# Reading the interface of a minibinder for an ESAT-6-like protein

The target is an ESAT-6-like protein from Bacillota.

Target sequence: MAGSKFSVETNALKKSSQFIKDKTSNYEAQVKNLYAEIANLRAEWQGQSSDTFNNKIEGYRNDFQELSKVLQTYSDFLKTTAERYEKTENAIKDSANSLNVGK

Starting binder sequence: MEENFDELLERLRKRIKKARKSGNKDAAKILKLVLEYIRAYLKVKSEVVDEVEEVSREIGSEEAKELLEQMKEVLDRMEERLSS

Predicted starting complex, target first:
Amino acid sequence: MAGSKFSVETNALKKSSQFIKDKTSNYEAQVKNLYAEIANLRAEWQGQSSDTFNNKIEGYRNDFQELSKVLQTYSDFLKTTAERYEKTENAIKDSANSLNVGK
Amino acid sequence: MEENFDELLERLRKRIKKARKSGNKDAAKILKLVLEYIRAYLKVKSEVVDEVEEVSREIGSEEAKELLEQMKEVLDRMEERLSS
């Protein structure tokens, strides 16, 4: 059924879910690489590091993890919502076909 | 705010320059990586948050609103941490 508002919303939800998921995955990879590099630098570092700087770095890591979790949850929510819309759309089509059979 | 992030980035650039002048190459490199982290965060905020807000408006469900608010709370905390 071309042009259905239901179909347009469903496709848009799927696209948005995948977009958010892909961007979040790239973001997680960037953060992972950043913290691996920080760990390598600290392993080579024989001197003192500022407690304030280290606290900020670990705080940013925790915030990244929370943000990634919320974004992945949102992406999963969009995917589930699109699947529910598809199920409802198919049920409407099936009901319409039953009516057309003449009962 | 953009002004707050611009000021933070400028302070980080100055700390990197100071660390280089004192010969502390490890500190300069770590600070540069933190700068790149903040830039990546800001890019995701501008690209992904706009999409989430637009889609949440279209759905209009309470579930979408709750997830959007959770996302905004995390972003606000990150911005406060970056400003302090």

All structures and binding outcomes here are computed predictions, not laboratory measurements.

## Around the target's aromatic residues

Q: In the starting binder, the first baseline, Ser61 grazes target Phe77, Ala64 rests against it, and Arg77 forms salt bridges with target Asp63 and Glu66. Which is predicted to bind more tightly, S61I+A64M+R77N or the baseline?

A: The baseline. Ile61 meets target Phe77 and Met64 reaches target Tyr74, Phe77 and Leu78, but Asn77 loses the salt bridges. Lost charge pairing or crowding could be responsible.

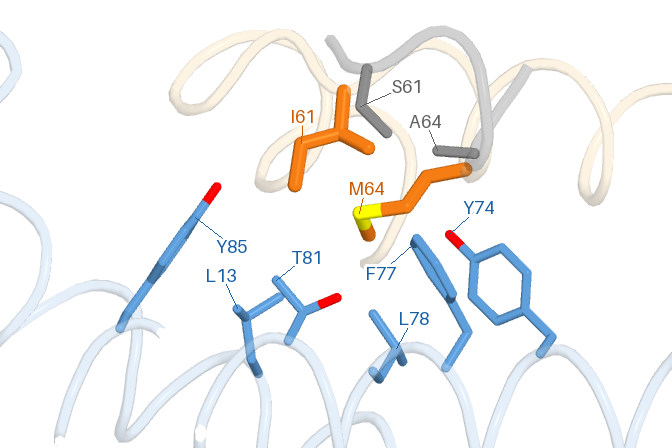
A64M and S61I near target Tyr74, Phe77 and Leu78, with old side chains gray, new ones orange and target residues blue. The close-ups each come from a single predicted structure, whose polar contacts are dashed; the discussion ignores those that don't recur across predictions.

Q: Binder Val52 touches target Tyr74 and hydrogen-bonds to it through the backbone, while Glu63 and Ala64 touch target Phe77. What does V52T+E63Q+A64Q do to predicted affinity?

A: It lowers it sharply. Gln64 gains a hydrogen bond to target Tyr74, but Thr52 loses its own. Added polarity may suit this aromatic patch poorly.

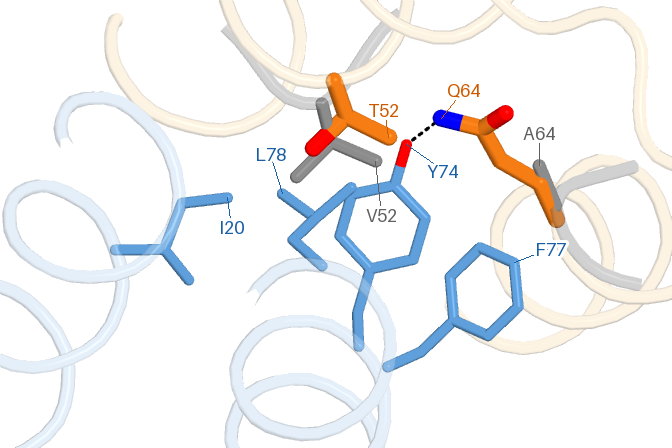
A64Q and V52T with target Ile20, Tyr74, Phe77 and Leu78.

Q: Binder Ala27 contacts target Trp45, Leu33 contacts target Leu34 and Glu37, and Val74 contacts target Glu66 and Leu67. Is A27L+L33Y+V74T worth synthesizing for tighter binding?

A: No, it is predicted to bind worse. Leu27 only brushes target Trp45, Tyr33 loses target Glu37, and Thr74 keeps its neighbours with a more polar group. Any of these could contribute.

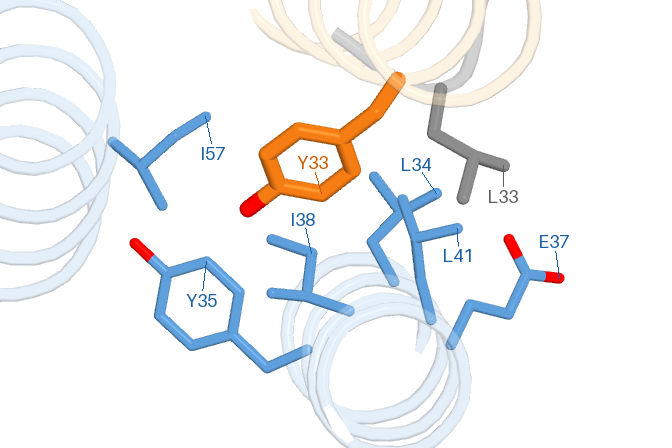
L33Y near target Leu34, Glu37 and Ile38.

Q: Binder Ala64 sits against target Phe77. In which direction, if any, does A64I move predicted binding?

A: Downward. Ile64 also reaches target Tyr74, but distant contacts rearrange, including the loss of binder Ala27's with target Trp45. Bulk here may disturb how the helices sit.

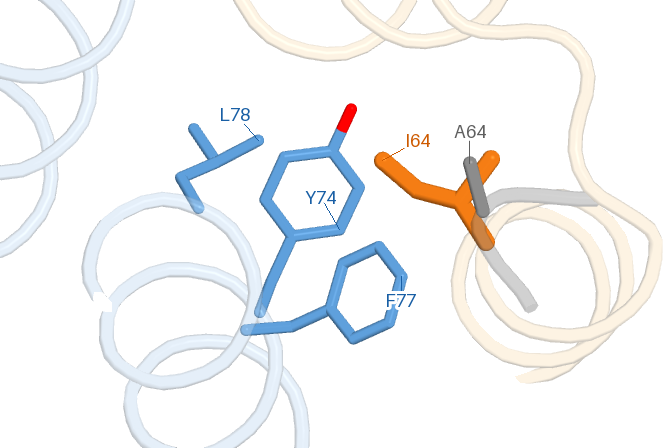
A64I with target Tyr74, Phe77 and Leu78.

## Along the binder's second and third helices

Q: Binder Val48, in helix 2, lies against target Ile20, Lys23 and Leu71. Is V48L predicted to be the better binder?

A: No, it is predicted to be comparable. Leu48 keeps those partners and adds target Phe19, suggesting room for either hydrophobic side chain.

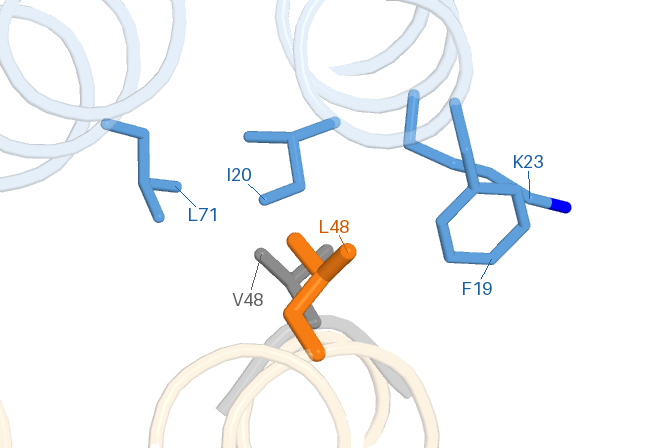
V48L among target Phe19, Ile20, Lys23 and Leu71.

Q: Binder Tyr37 touches target Leu34. Glu51 hydrogen-bonds to target Ser16 and touches target Phe19 and Ile20, while Ser84's backbone bonds to target Lys56. Is Y37R+E51R+S84N deleterious to predicted binding?

A: No, it is neutral. Arg37 retains target Leu34, Arg51 retains only target Phe19, and Asn84 scarcely reaches target Lys56. The lost hydrogen bonds appear dispensable in this combination.

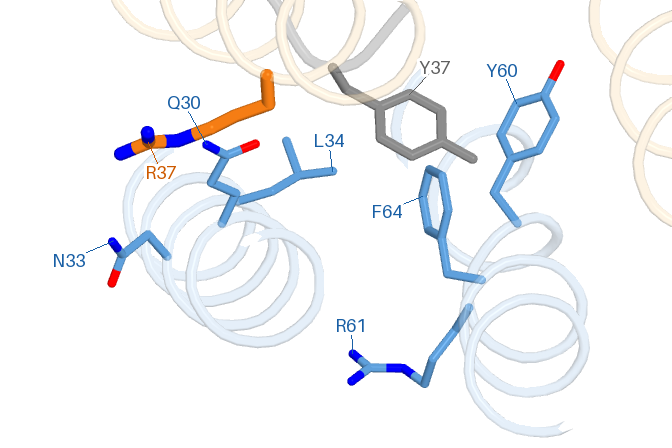
Y37R near target Leu34, Tyr60 and Phe64.

Q: Binder Glu63, in helix 3, leans on target Phe77. Which is predicted to bind more tightly, E63M or the baseline?

A: Neither; they look equivalent. Met63 touches the same ring, so this contact probably does not depend on charge.

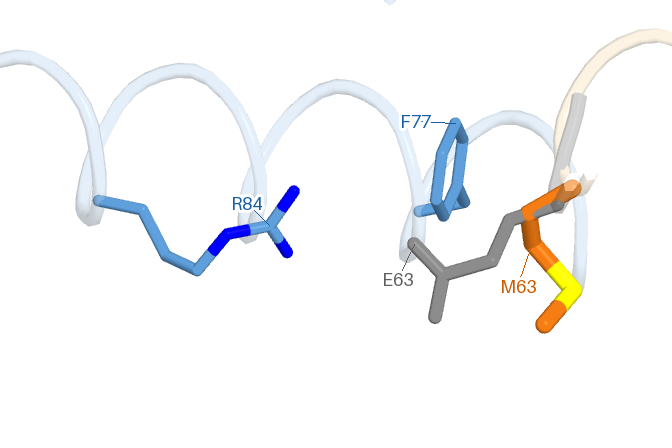
E63M beside target Phe77 and Arg84.

Q: Binder Val48 contacts target Ile20, Lys23 and Leu71. Binder Val74 and Met78 share target Leu67 and touch target Glu66 and Asp63, respectively. What does V48G+V74F+M78A do to predicted affinity?

A: It lowers it greatly. The binder cannot be placed reliably, so its new contacts are unknown. Removing hydrophobic bulk at 48 and 78 while adding a ring at 74 plausibly spoils the fit.

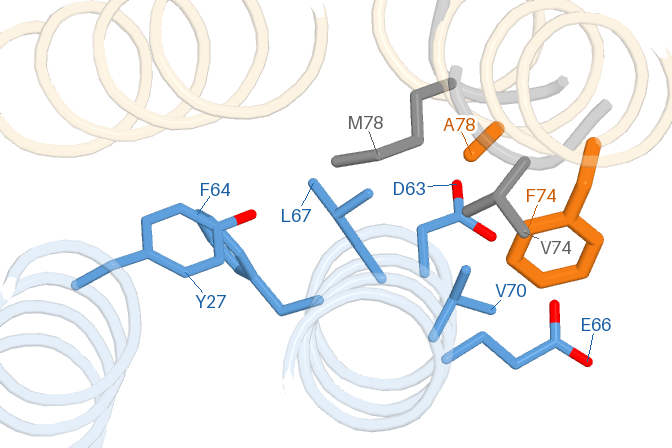
V74F and M78A, with the variant overlaid on the baseline's pose, near target Asp63, Glu66 and Leu67.

Q: Binder Ser56 hydrogen-bonds to target Tyr74 through its backbone and side chain. Is S56L worth synthesizing for tighter binding?

A: No, it is expected to bind worse. Leu56 hardly meets target Tyr74, and binder Val52's backbone bond to that residue also disappears. The tyrosine hydroxyl probably needs a small polar neighbour.

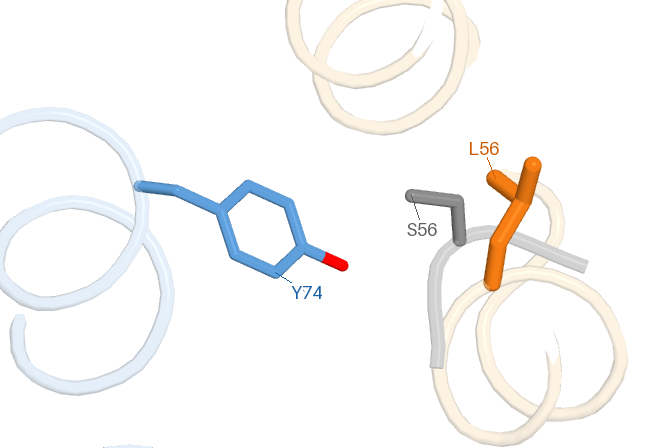
S56L beside target Tyr74.

## The middle of the interface

Q: Binder Val74, in helix 3, rests on target Glu66 and Leu67. In which direction, if any, does V74I move predicted binding?

A: Upward, and this variant becomes the baseline. Ile74 keeps those partners and reaches target Val70. Its extra carbon probably fills out the hydrophobic contact.

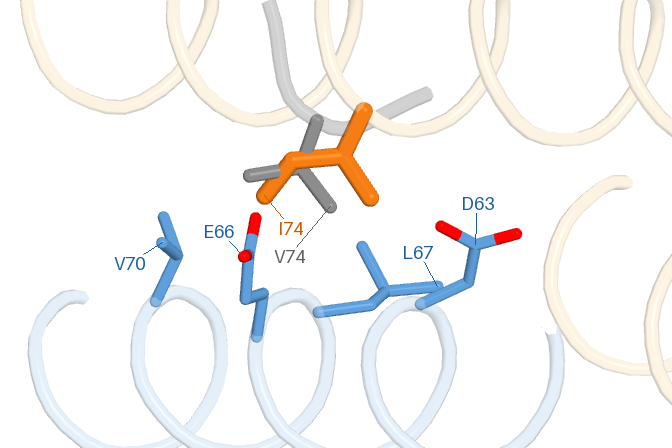
V74I with target Asp63, Glu66, Leu67 and Val70.

Q: Binder Lys29 touches target Leu41, Lys43 grazes target Gln30, and Val44 meets target Tyr27 and Leu67. Is K29Y+K43N+V44G predicted to be the better binder?

A: No, the prediction is about the same. None of the new residues holds a steady target contact. Gains elsewhere, including a salt bridge from binder Arg13 to target Glu37, may compensate.

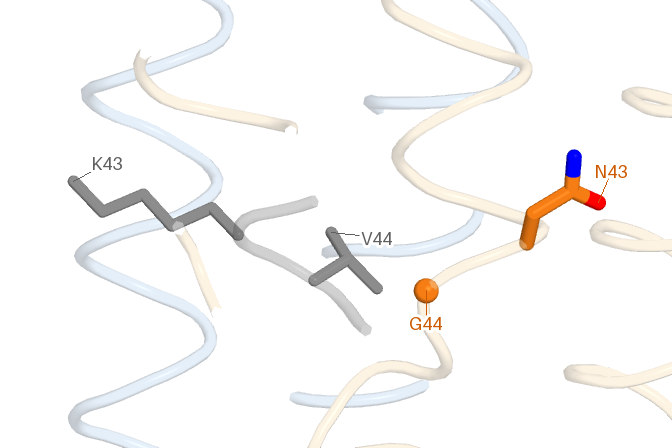
V44G and K43N, with the baseline binder overlaid on the new pose.

Q: Binder Ile30 touches target Phe53. Tyr37 now lies against target Tyr60 and Phe64 and hydrogen-bonds to target Asp63, while Ala40 just brushes target Phe64. Is I30E+Y37A+A40I deleterious to predicted binding?

A: No, it is strongly advantageous, and these substitutions join V74I in the baseline. Glu30 touches target Trp45 and Phe53, Ala37 retains target Tyr60 and Phe64, and Ile40 nestles among target Tyr27, Gln30, Val31 and Leu34. Shrinking 37 while enlarging 40, one helical turn away, may improve the fit, but no substitution is tested alone.

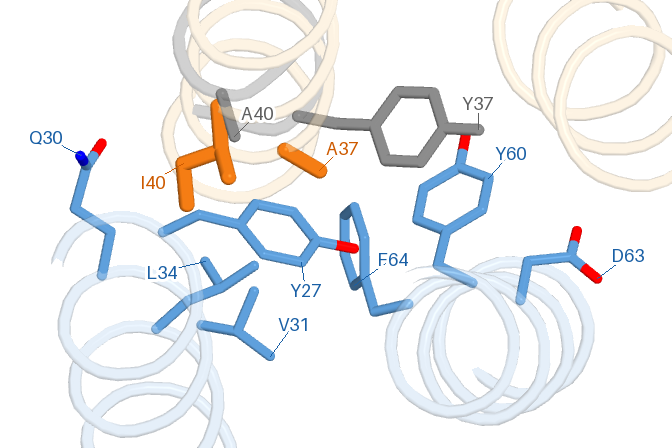
Y37A and A40I with target Tyr27, Val31, Leu34, Tyr60 and Phe64.

Q: Binder Glu36 touches target Leu34, Glu47 touches target Lys23, and Met78 meets target Asp63, Phe64 and Leu67. Which is predicted to bind more tightly, E36G+E47Q+M78L or the baseline?

A: Neither stands out. Gly36 loses its contact, Gln47 keeps target Lys23, and Leu78 keeps target Asp63 and Phe64. The glutamate charges seem unnecessary here.

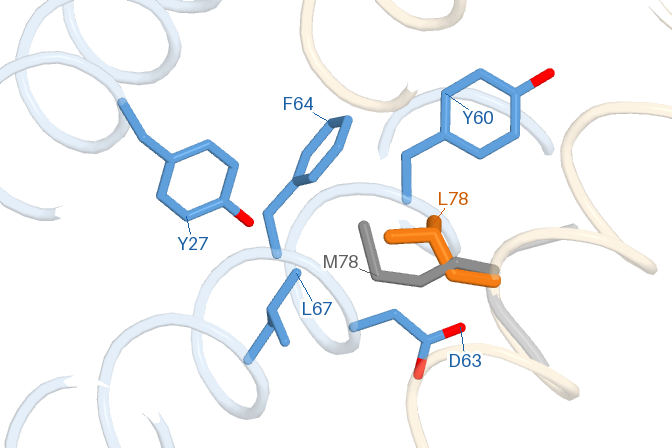
M78L near target Asp63, Phe64 and Leu67.

## From target Trp45 to Tyr74

Q: Binder Asp26 contacts target Trp45, Glu47 contacts target Lys23, and Ser56 hydrogen-bonds to target Tyr74. What does D26E+E47N+S56I do to predicted affinity?

A: It lowers it substantially. Glu26 retains target Trp45, Asn47 makes only glancing contacts, and Ile56 touches target Tyr74 without hydrogen bonding. The S56L trial makes position 56 a likely contributor, though the others may add to the loss.

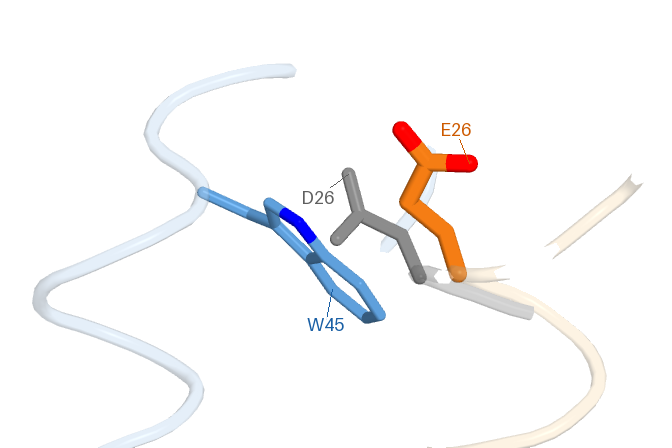
D26E beside target Trp45.

Q: Binder Leu33 sits among target Leu34, Glu37, Ile38 and Phe53. Binder Glu47 touches target Lys23, and binder Leu67 meets target Tyr74 and Phe77. Is L33D+E47Y+L67I worth synthesizing for tighter binding?

A: No, predicted binding is far worse. The binder shifts, Asp33 has no lasting target contact, and Tyr47 only skims target Phe19, although Ile67 keeps its aromatic partners. A carboxylate at 33 probably fits poorly among hydrophobic groups and near target Glu37.

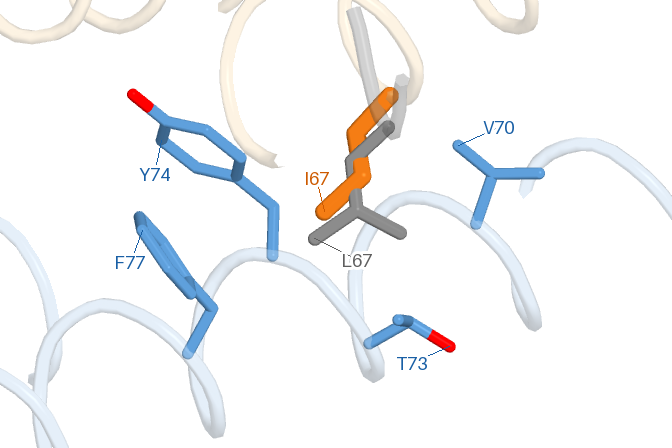
L67I with target Val70, Thr73, Tyr74 and Phe77.

Q: Binder Asp26 touches target Trp45, Ser56 bonds to target Tyr74, and Met78 contacts target Asp63, Phe64 and Leu67. In which direction, if any, does D26N+S56T+M78L move predicted binding?

A: It holds level. Asn26 adds a hydrogen bond to target Trp45, and Leu78 trades target Leu67 for target Tyr60. Thr56 preserves the bonds to target Tyr74, supporting the idea that a hydroxyl matters here.

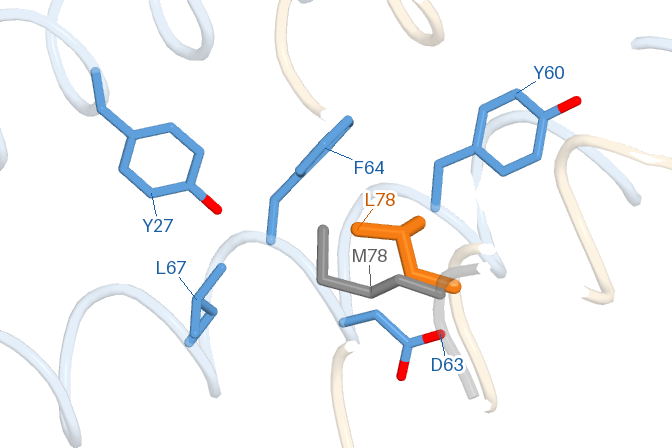
M78L near target Tyr60, Asp63 and Phe64.

Q: Binder Leu33 contacts target Leu34, Glu37, Ile38 and Phe53. Is L33I predicted to be the better binder?

A: No, it is predicted to be similar. Ile33 keeps the same partners, suggesting that either aliphatic shape fits.

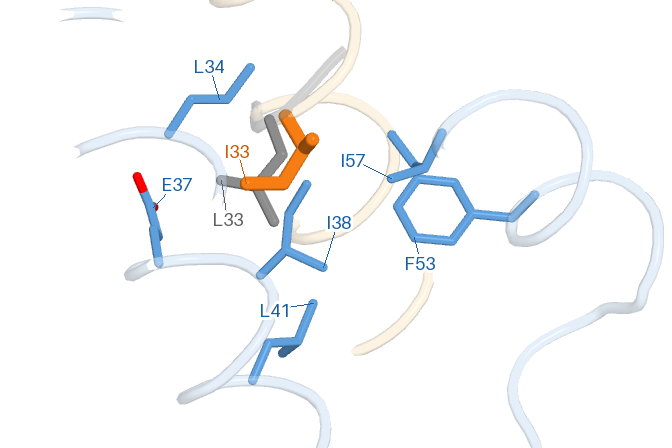
L33I among target Leu34, Glu37, Ile38 and Phe53.

Q: Binder Asp26 touches target Trp45. Glu51 bonds to target Ser16 and touches target Phe19 and Ile20, while Val52 meets target Ile20 and Tyr74. Is D26R+E51P+V52A deleterious to predicted binding?

A: No, it is neutral. Arg26 adds a hydrogen bond to the backbone of target Gln48, Pro51 retains only target Phe19, and Ala52 keeps the backbone bond to target Tyr74. Proline usually strains a helix, and the contacts do not explain its tolerance here.

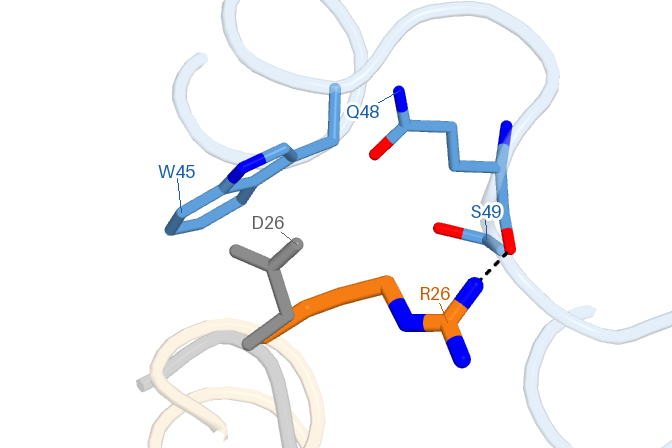
D26R with target Trp45, Gln48 and Ser49.

## The interface as a whole

The best design carries I30E+Y37A+A40I+V74I and is predicted to bind far better than the start.

Final binder sequence: MEENFDELLERLRKRIKKARKSGNKDAAKELKLVLEAIRIYLKVKSEVVDEVEEVSREIGSEEAKELLEQMKEILDRMEERLSS

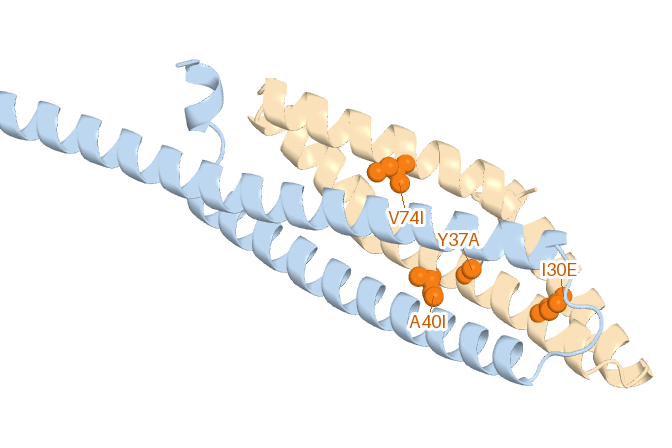
The final complex, with the target pale blue, the binder pale orange and side chains that differ from the start as orange spheres.

The predictions favor well-fitted aliphatic side chains along binder helices 2 and 3: Ile74 against target Leu67 and Val70, and leucine or isoleucine at 33 against target Leu34, Ile38 and Phe53. They favor binder Glu30, Ala37 and Ile40 as a set, with Ile40 reaching the patch around target Tyr27 and Val31. Beside target Tyr74 and Phe77, they favor serine or threonine at binder position 56 and a small alanine at 64. Binder Arg77's salt bridge to target Asp63 may be worth keeping, though it is never tested alone.

The predictions disfavor bulk at binder position 64 and large hydrophobic residues at 56. On the weaker evidence of combined substitutions, they also disfavor aspartate or tyrosine at 33, and stripping down 48 and 78 while placing a ring at 74.